Side-chain swaps in a nanobody against TsaE

The target is the tRNA threonylcarbamoyladenosine biosynthesis protein TsaE from Chitinophagales.

Target sequence: MTKNFSLSSLERLPDLASEIFLFCPNKKIFALSGEMGSGKTTLIGALCRMLGVKDRVTSPTFPIVNEYYATGRISHIDLYRLNSISEVLNIGIEEYLAGNEYCFIEWPQLIKILLPSDTVFIKIECDKEKRKITITSS

Starting nanobody, numbered sequentially rather than by an antibody scheme: EVQLVESGGGVVQPGGSLRLSCVASRITVEDSPMAWYRQTPGNQRDWLATIFVEGLILYADSVKGRFTVSRDNAKNTVYLQMNSLRPEDTALYYCRDEVGDYWGQGTLVTVSS

Computed backbone of the complex, before any changes:
Amino acid sequence: MTKNFSLSSLERLPDLASEIFLFCPNKKIFALSGEMGSGKTTLIGALCRMLGVKDRVTSPTFPIVNEYYATGRISHIDLYRLNSISEVLNIGIEEYLAGNEYCFIEWPQLIKILLPSDTVFIKIECDKEKRKITITSS
Amino acid sequence: EVQLVESGGGVVQPGGSLRLSCVASRITVEDSPMAWYRQTPGNQRDWLATIFVEGLILYADSVKGRFTVSRDNAKNTVYLQMNSLRPEDTALYYCRDEVGDYWGQGTLVTVSS
């Protein structure tokens, strides 16, 4: 199943968070692709806030994984700096994918083969200030 | 240990109403998205509605306009008000903490004439 959204600007991305959860109510694993500065972390922050995260959500580009806690663990993973599936397995990504925990992954291309079949894919495409968002869910 | 306890199920005629309750312990219902699901024998659990931490409520199309979710933070309770009930609403109803992945035991709703 695929749903598309067009937004006038980056500032509107947080408004999309409720539409994503409405489209994907049973889904826990979200893989976000888009160029740097497209709004991946902004959208993940909005989604996390709806889930009860009180901490500031920032890109985990350097630590690879940030963990947030509400009534359970929520994981935020950025694979931008990794170059092989072996490196991703070494950070223990399988642990984050195996549970019924929310997991948000930026730059997921390297590991598409590892992602569960019920993973939600979100693609953010930029045209100046405009954003086209494509959500694919099984 | 976290517990979610549903109650308020029963037998009701078509067109009738029921109010389900989900009382939580060891978590605070306003700190996580709380959801209602239902299940018929041999099928997966179907999502019905979620009340999010900020208070936004989302409904499945199948129940929109007939079911209403509310939250009483003082009683640590989430409610599902079910109106205009139909025979196809007959199911075991569950509440869930979506982030903690805690489920209640379920409460049975039977809609029959």

All structures and changes in binding described here are computed, not measured.

Design 1. Introduced into the starting binder, P33V+I57L+L58N gives an improved predicted affinity. In CDR2, Leu58 lies against the target's helical Phe21 and Leu22; Asn58 keeps the Leu22 contact and adds a hydrogen bond to the Phe21 backbone. Val33 in CDR1 meets target Leu51 as proline did, and Leu57 grazes target Leu22, whereas Ile57 had no steady partner. The binder's Val53 gains a main-chain hydrogen bond with target Met50, and its Leu56 reaches target Leu22 and Met50, although its Ser32 leaves target Thr71. A closer CDR2 fit may explain the gain, but no single swap can be credited. This design becomes the reference.

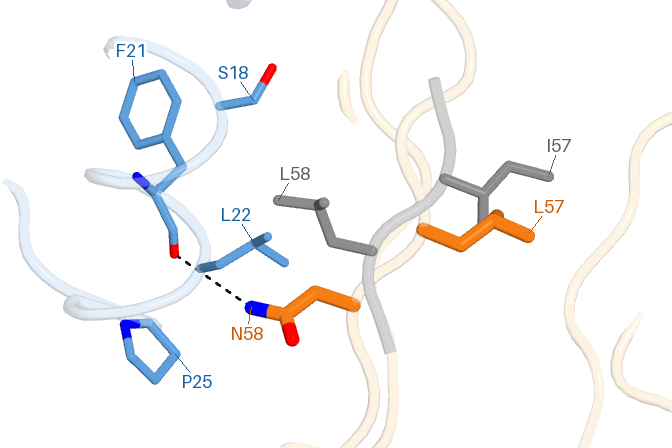
L58N and I57L near target Ser18, Phe21, Leu22 and Pro25, with old side chains gray, new ones orange and target residues blue. Only one of the repeated predictions is pictured each time, with dashes for its possible hydrogen bonds; the text follows the consensus of the predictions, so the two can differ.

Design 2. The model estimates that I27L+F52N+D97E greatly diminishes binding. The ring of Phe52 in CDR2 rests on target Phe21 and Met50, whereas the small, polar Asn52 only brushes Met50, and the binder's neighboring Val53 loses its hydrogen bond to Met50 and its contact with Gly52. At target Thr71, Leu27 in CDR1 makes less contact than isoleucine, while Glu97 in CDR3 preserves the aspartate's interactions. Uncovering the hydrophobic patch is a plausible cause, though the swaps are not separated.

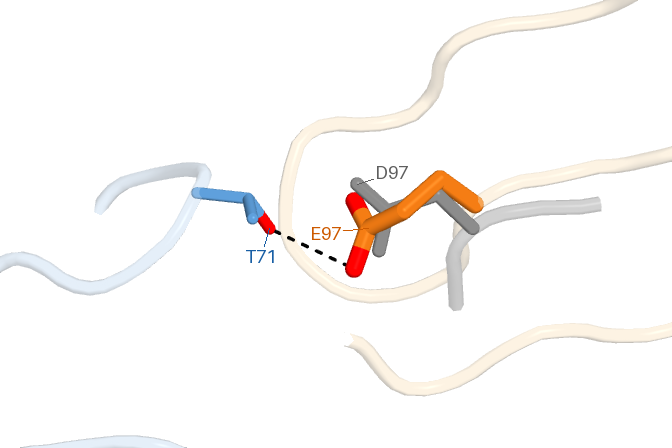
D97E beside target Thr71.

Design 3. Carrying V99S, the binder is predicted to be severely impaired in binding relative to the reference. Val99 in CDR3 nestles among target Leu51, Gly72, Ile74 and Tyr102. Serine makes only glancing contacts in this area and no longer reaches Ile74, and the bond from binder Val53 to target Met50 also disappears. This largely nonpolar site appears to need the valine's methyl groups, for which a hydroxyl is a poor substitute.

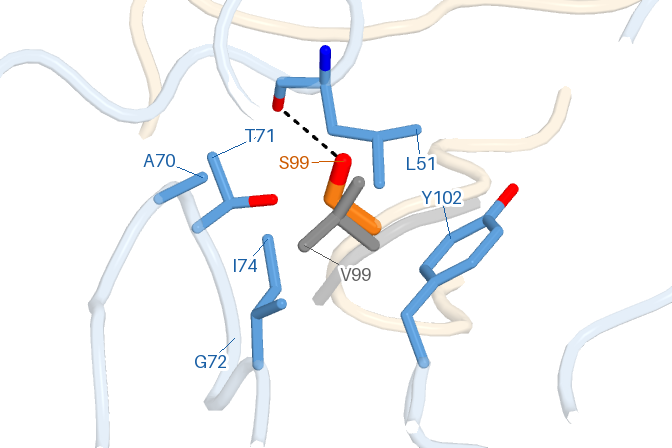
V99S among target Leu51, Ala70, Thr71, Gly72, Ile74 and Tyr102.

Design 4. For V33L+V53M+G100V, the prediction is a large loss in affinity. The binder cannot be placed reliably on the target, so the new contacts are unknown. In the reference, Val33 meets target Leu51, Val53 lies along target Met50, Leu51 and Gly52, and the backbone of Gly100 in CDR3 bonds to target Thr71. Every swap enlarges a closely placed residue, which suggests crowding without showing where.

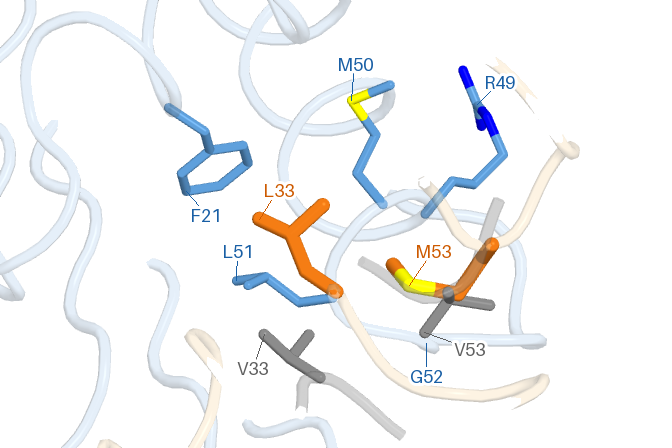
V53M and V33L near target Phe21, Arg49, Met50, Leu51 and Gly52.

Design 5. With F52L+N58L+G100T, the binder's modelled hold on the target is looser. Leu52 still contacts target Phe21 and Met50. Leu58 lies against target Phe21, Leu22 and Pro25 but cannot make the asparagine's hydrogen bond, and Thr100 touches target Thr71 without the glycine's backbone bond. The binder's Asp97 and Val99 also lose packing against Thr71 and Leu51, respectively. Added nonpolar contact seems not to repay the lost bonds, although the share of each swap is unknown.

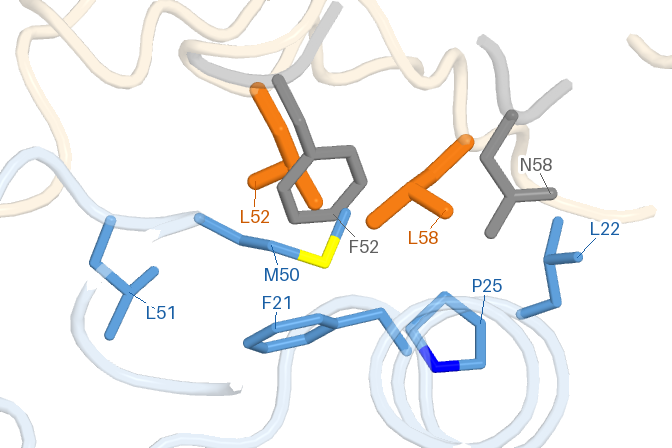
N58L and F52L near target Phe21, Leu22, Pro25, Met50 and Leu51.

Design 6. Against the reference, L56V likely loses on predicted binding. Leu56 in CDR2 spans the target's helical residues Ser18, Leu22 and Met50, while the shorter valine reaches only Met50. The binder's framework residue Trp47 also loses contact with target Asn26. Both side chains at position 56 are hydrophobic, so the difference is probably one of reach.

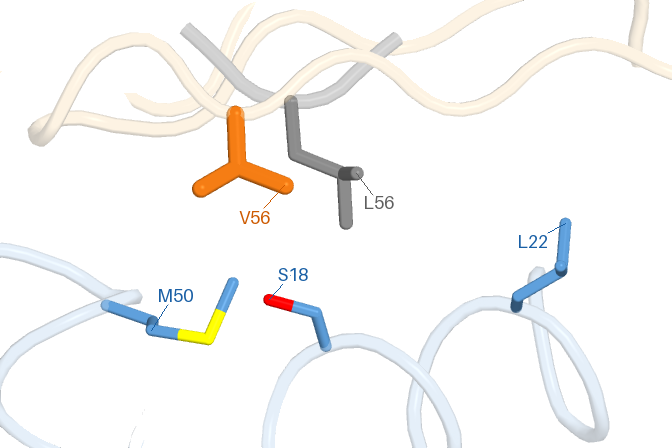
L56V beside target Ser18, Leu22 and Met50.

Design 7. Introduced into CDR3, Y102K leaves the predicted affinity essentially conserved. The binder's Tyr102 only skims target Thr71, and lysine finds no lasting partner, as expected of a position at the margin of the interface. The main-chain bond between binder Val53 and target Met50 is lost without evident cost, so that bond alone is unlikely to explain the large losses elsewhere. The swap is not carried forward.

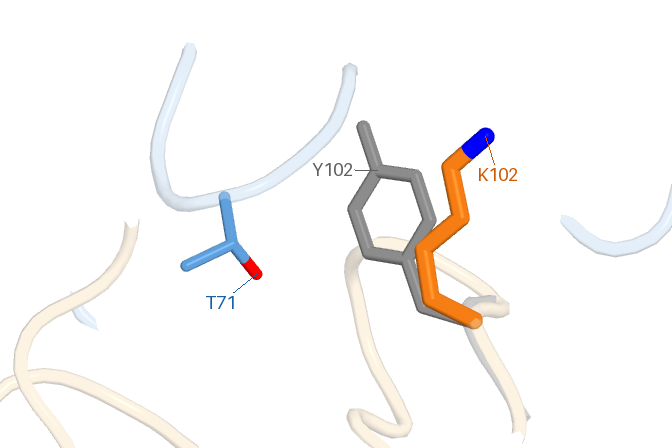
Y102K near target Thr71.

Design 8. The model estimates that V33M+D97Y+V99S sharply reduces binding. No dependable arrangement of the complex emerges. The swaps replace the valine facing target Leu51, the aspartate bonded to target Thr71 and the valine seated among target Leu51, Gly72, Ile74 and Tyr102. V99S is very damaging alone in design 3 and may suffice here, leaving the effects of the other swaps unresolved.

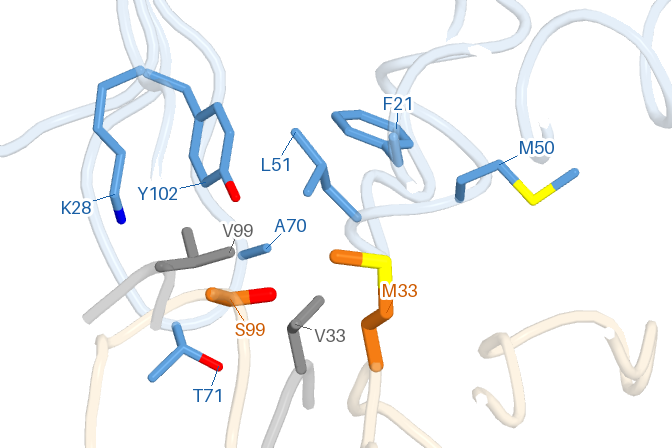
V99S and V33M with target Phe21, Lys28, Met50, Leu51, Ala70, Thr71 and Tyr102.

Design 9. Carrying D31Y+R96F+V99Y, the binder is greatly impaired in computed binding, and its position on the target becomes uncertain. In the reference, Asp31 in CDR1 forms a salt bridge with target Lys54, which tyrosine cannot reproduce. Arg96 in CDR3 lies near the like-charged target Lys28, so phenylalanine could in principle relieve a repulsion. Any such benefit may be outweighed by the missing salt bridge or by forcing a large ring into the site that holds the binder's Val99.

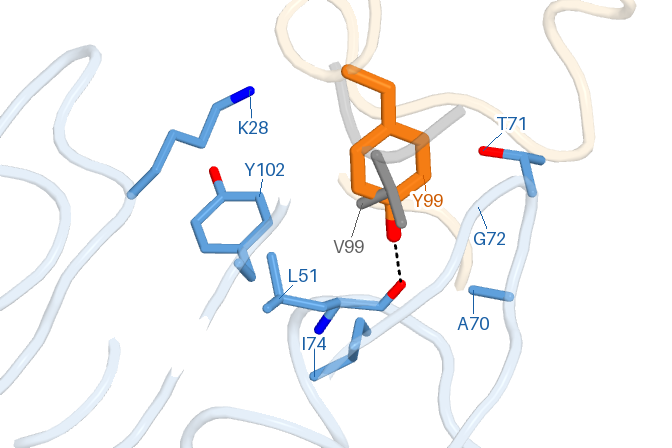
V99Y among target Lys28, Leu51, Ala70, Thr71, Gly72, Ile74 and Tyr102.

Design 10. For V53W, the prediction is a steep loss in affinity. Val53 in CDR2 fits against target Met50, Leu51 and Gly52, where a helix gives way to a loop, and bonds main chain to main chain with Met50. Tryptophan instead bonds to the backbone of target Arg49 and lies against Gly52 and Lys54, giving up Met50 and Leu51. The indole is probably too large for the valine's place, and its new contacts do not compensate.

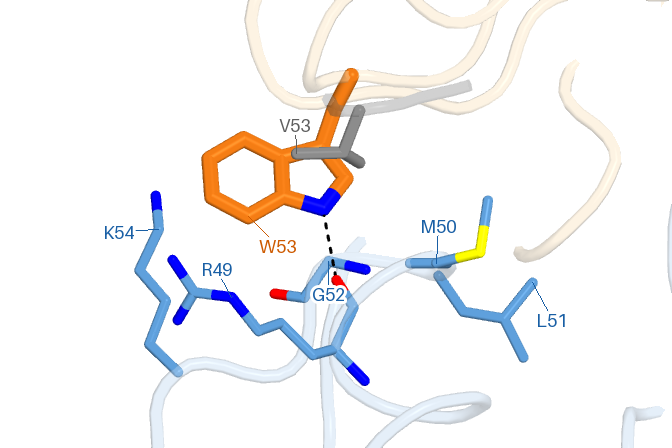
V53W near target Arg49, Met50, Leu51, Gly52 and Lys54.

Design 11. With F52Y, the binder's modelled hold on the target is tighter. Tyrosine keeps the aromatic contact with target Phe21 and Met50, and the binder's Asn58 gains a hydrogen bond to the backbone of target Leu22. The added hydroxyl has no identified partner on the target, so it may act indirectly by settling CDR2 against the helix. This design becomes the reference.

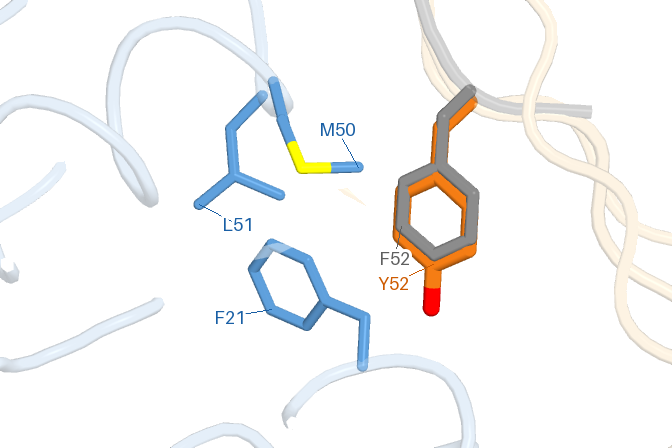
F52Y beside target Phe21, Met50 and Leu51.

Design 12. Against the new reference, L57T likely ties on predicted binding. Leucine and threonine at this CDR2 position both make only slight contact with target Leu22, which suggests that the side chain matters little. The binder's Asn58 loses its bond to the Phe21 backbone, a loss that is apparently tolerated. Leu57 is retained.

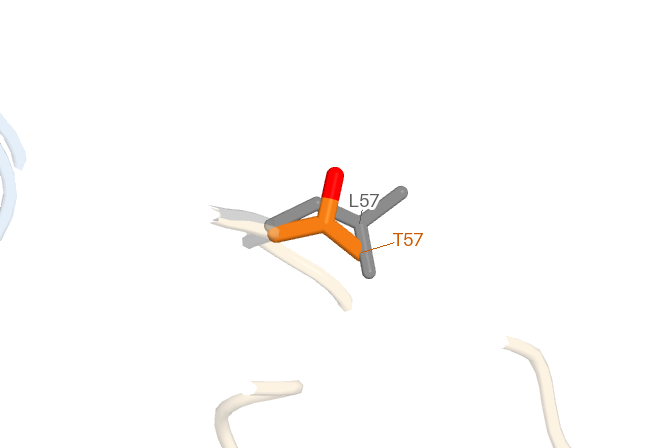
L57T, with no target residue close enough to be drawn.

Design 13. Introduced into CDR2, E54M gives a predicted affinity that is about the same. Glu54 lightly touches target Arg49 and Met50, while methionine lies more fully against Arg49. The added contact may offset the removal of a negative charge near the arginine, or neither may contribute much. The reference keeps Glu54.

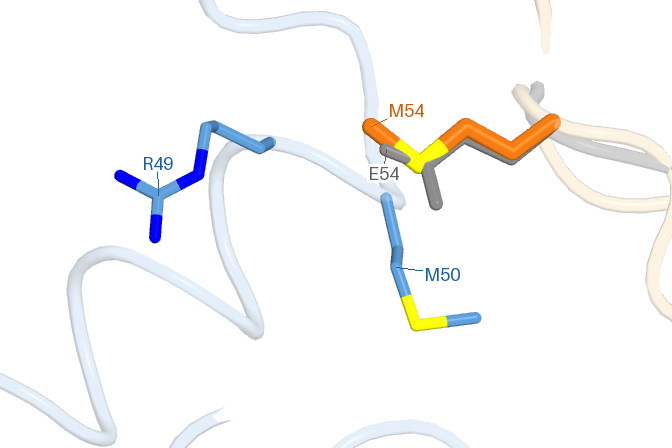
E54M beside target Arg49 and Met50.

Design 14. The model estimates that D97Y greatly weakens binding. Asp97 in CDR3 touches target Thr71 and hydrogen-bonds to it. Tyrosine also touches Thr71 and bonds to the backbone of target Ala70 and Thr71, but the binder's Gly100 loses its own backbone bond to Thr71. The bulky ring may disturb the fit of CDR3 around this target loop, at a cost that the new bonds do not recover.

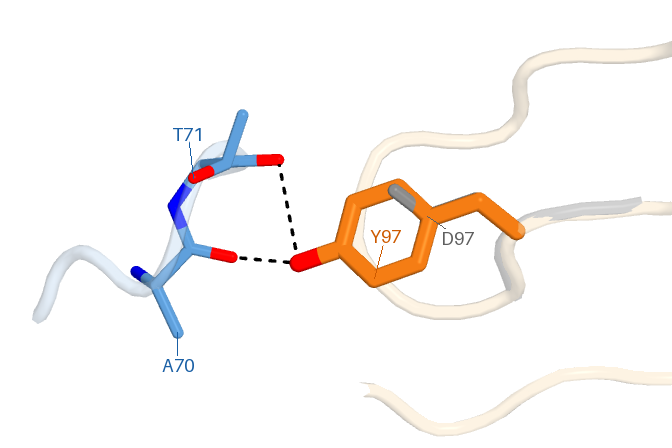
D97Y beside target Ala70 and Thr71.

Design 15. Carrying G100T, the binder is strongly impaired in predicted binding relative to the reference. As in design 5, threonine replaces the glycine's backbone bond to target Thr71 with simple contact. The binder's Asp101 gains packing against target Asn100, but its Asp97 loses packing against Thr71, its Glu98 loses a salt bridge with Lys28, and its Asn58 loses the bond to Phe21. Glycine may permit a loop shape that a branched residue resists. The contacts do not explain why design 5, which includes this swap on an earlier reference, suffers less.

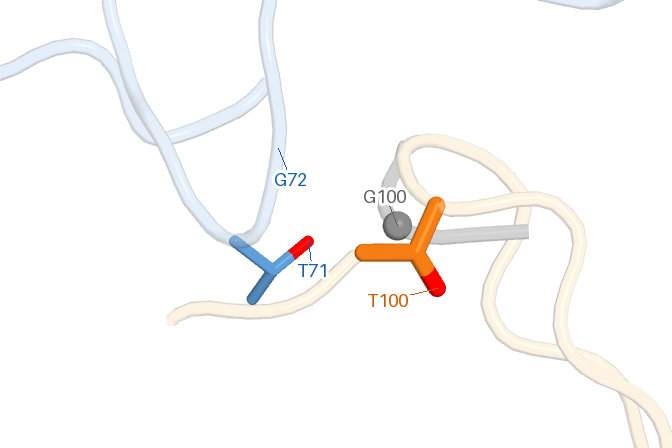
G100T beside target Thr71 and Gly72.

Design 16. For D31Y+E54V+G100N, the prediction is a major loss in affinity. The modelled complex is too uncertain for contacts to be assigned. The swaps remove the aspartate paired with target Lys54, the peripheral glutamate near target Arg49, and the glycine bonded to target Thr71. Since position 54 tolerates methionine, the other two are the likelier causes, but neither is isolated here.

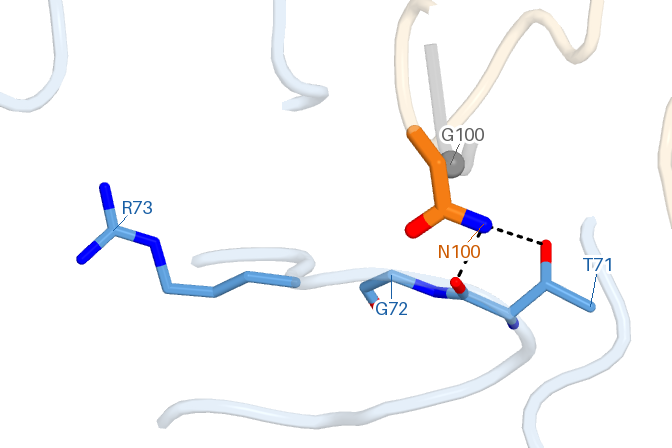
G100N near target Thr71, Gly72 and Arg73.

Design 17. With L56Q, the binder's modelled hold on the target is much looser. Like valine in design 6, glutamine keeps target Met50 but loses Ser18 and Leu22. It is long enough that length alone cannot be the problem, and its polar amide probably suits this largely hydrophobic surface poorly. Together, the two variants suggest that position 56 needs both reach and nonpolar character.

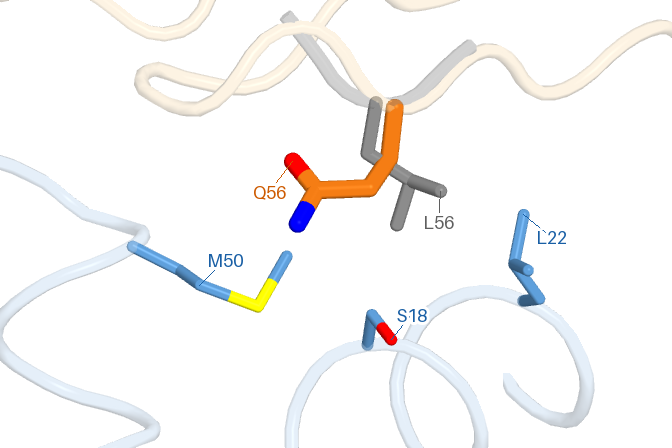
L56Q beside target Ser18, Leu22 and Met50.

The best design overall is design 11, which carries P33V+F52Y+I57L+L58N. It is predicted to bind far better than the starting nanobody, and its interface is modelled with confidence.

Final sequence: EVQLVESGGGVVQPGGSLRLSCVASRITVEDSVMAWYRQTPGNQRDWLATIYVEGLLNYADSVKGRFTVSRDNAKNTVYLQMNSLRPEDTALYYCRDEVGDYWGQGTLVTVSS

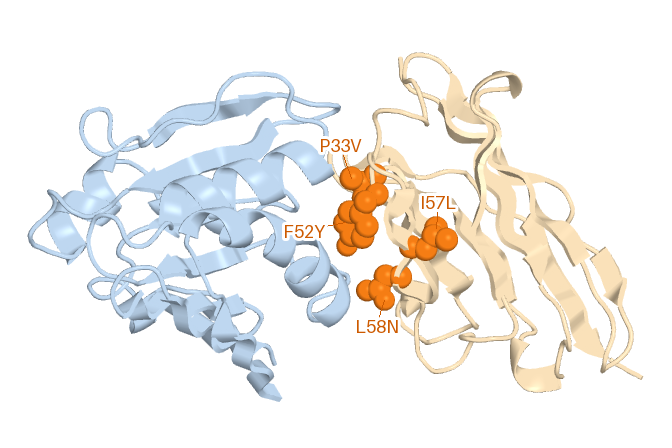
The whole final complex, with the target pale blue, the binder pale orange and the side chains that differ from the start shown as orange spheres.

The predictions favor a binder that covers the target's hydrophobic helical surface with closely sized CDR2 side chains. An aromatic ring at binder position 52, with tyrosine preferred to phenylalanine, covers target Phe21 and Met50. A compact valine at 53 fits against target Met50, Leu51 and Gly52, and leucine at 56 bridges target Ser18, Leu22 and Met50. Asparagine at 58 bonds to the target backbone at Phe21 and Leu22, although its benefit is never tested alone.

In CDR3, the predictions favor valine at 99 for the site formed by target Leu51, Gly72, Ile74 and Tyr102, with aspartate at 97 and glycine at 100 bonding to target Thr71. The binder's Asp31 and Glu98 pair with target Lys54 and Lys28, and its Val33 meets target Leu51, but their individual contributions are unresolved. Binder positions 54, 57 and 102 each accept the substitution tried with little predicted effect. The changes to avoid are polar side chains at 56 and 99, a shorter one at 56, bulky rings at 53 and 97, and replacement of Gly100, which accompanies a predicted loss every time it is tried.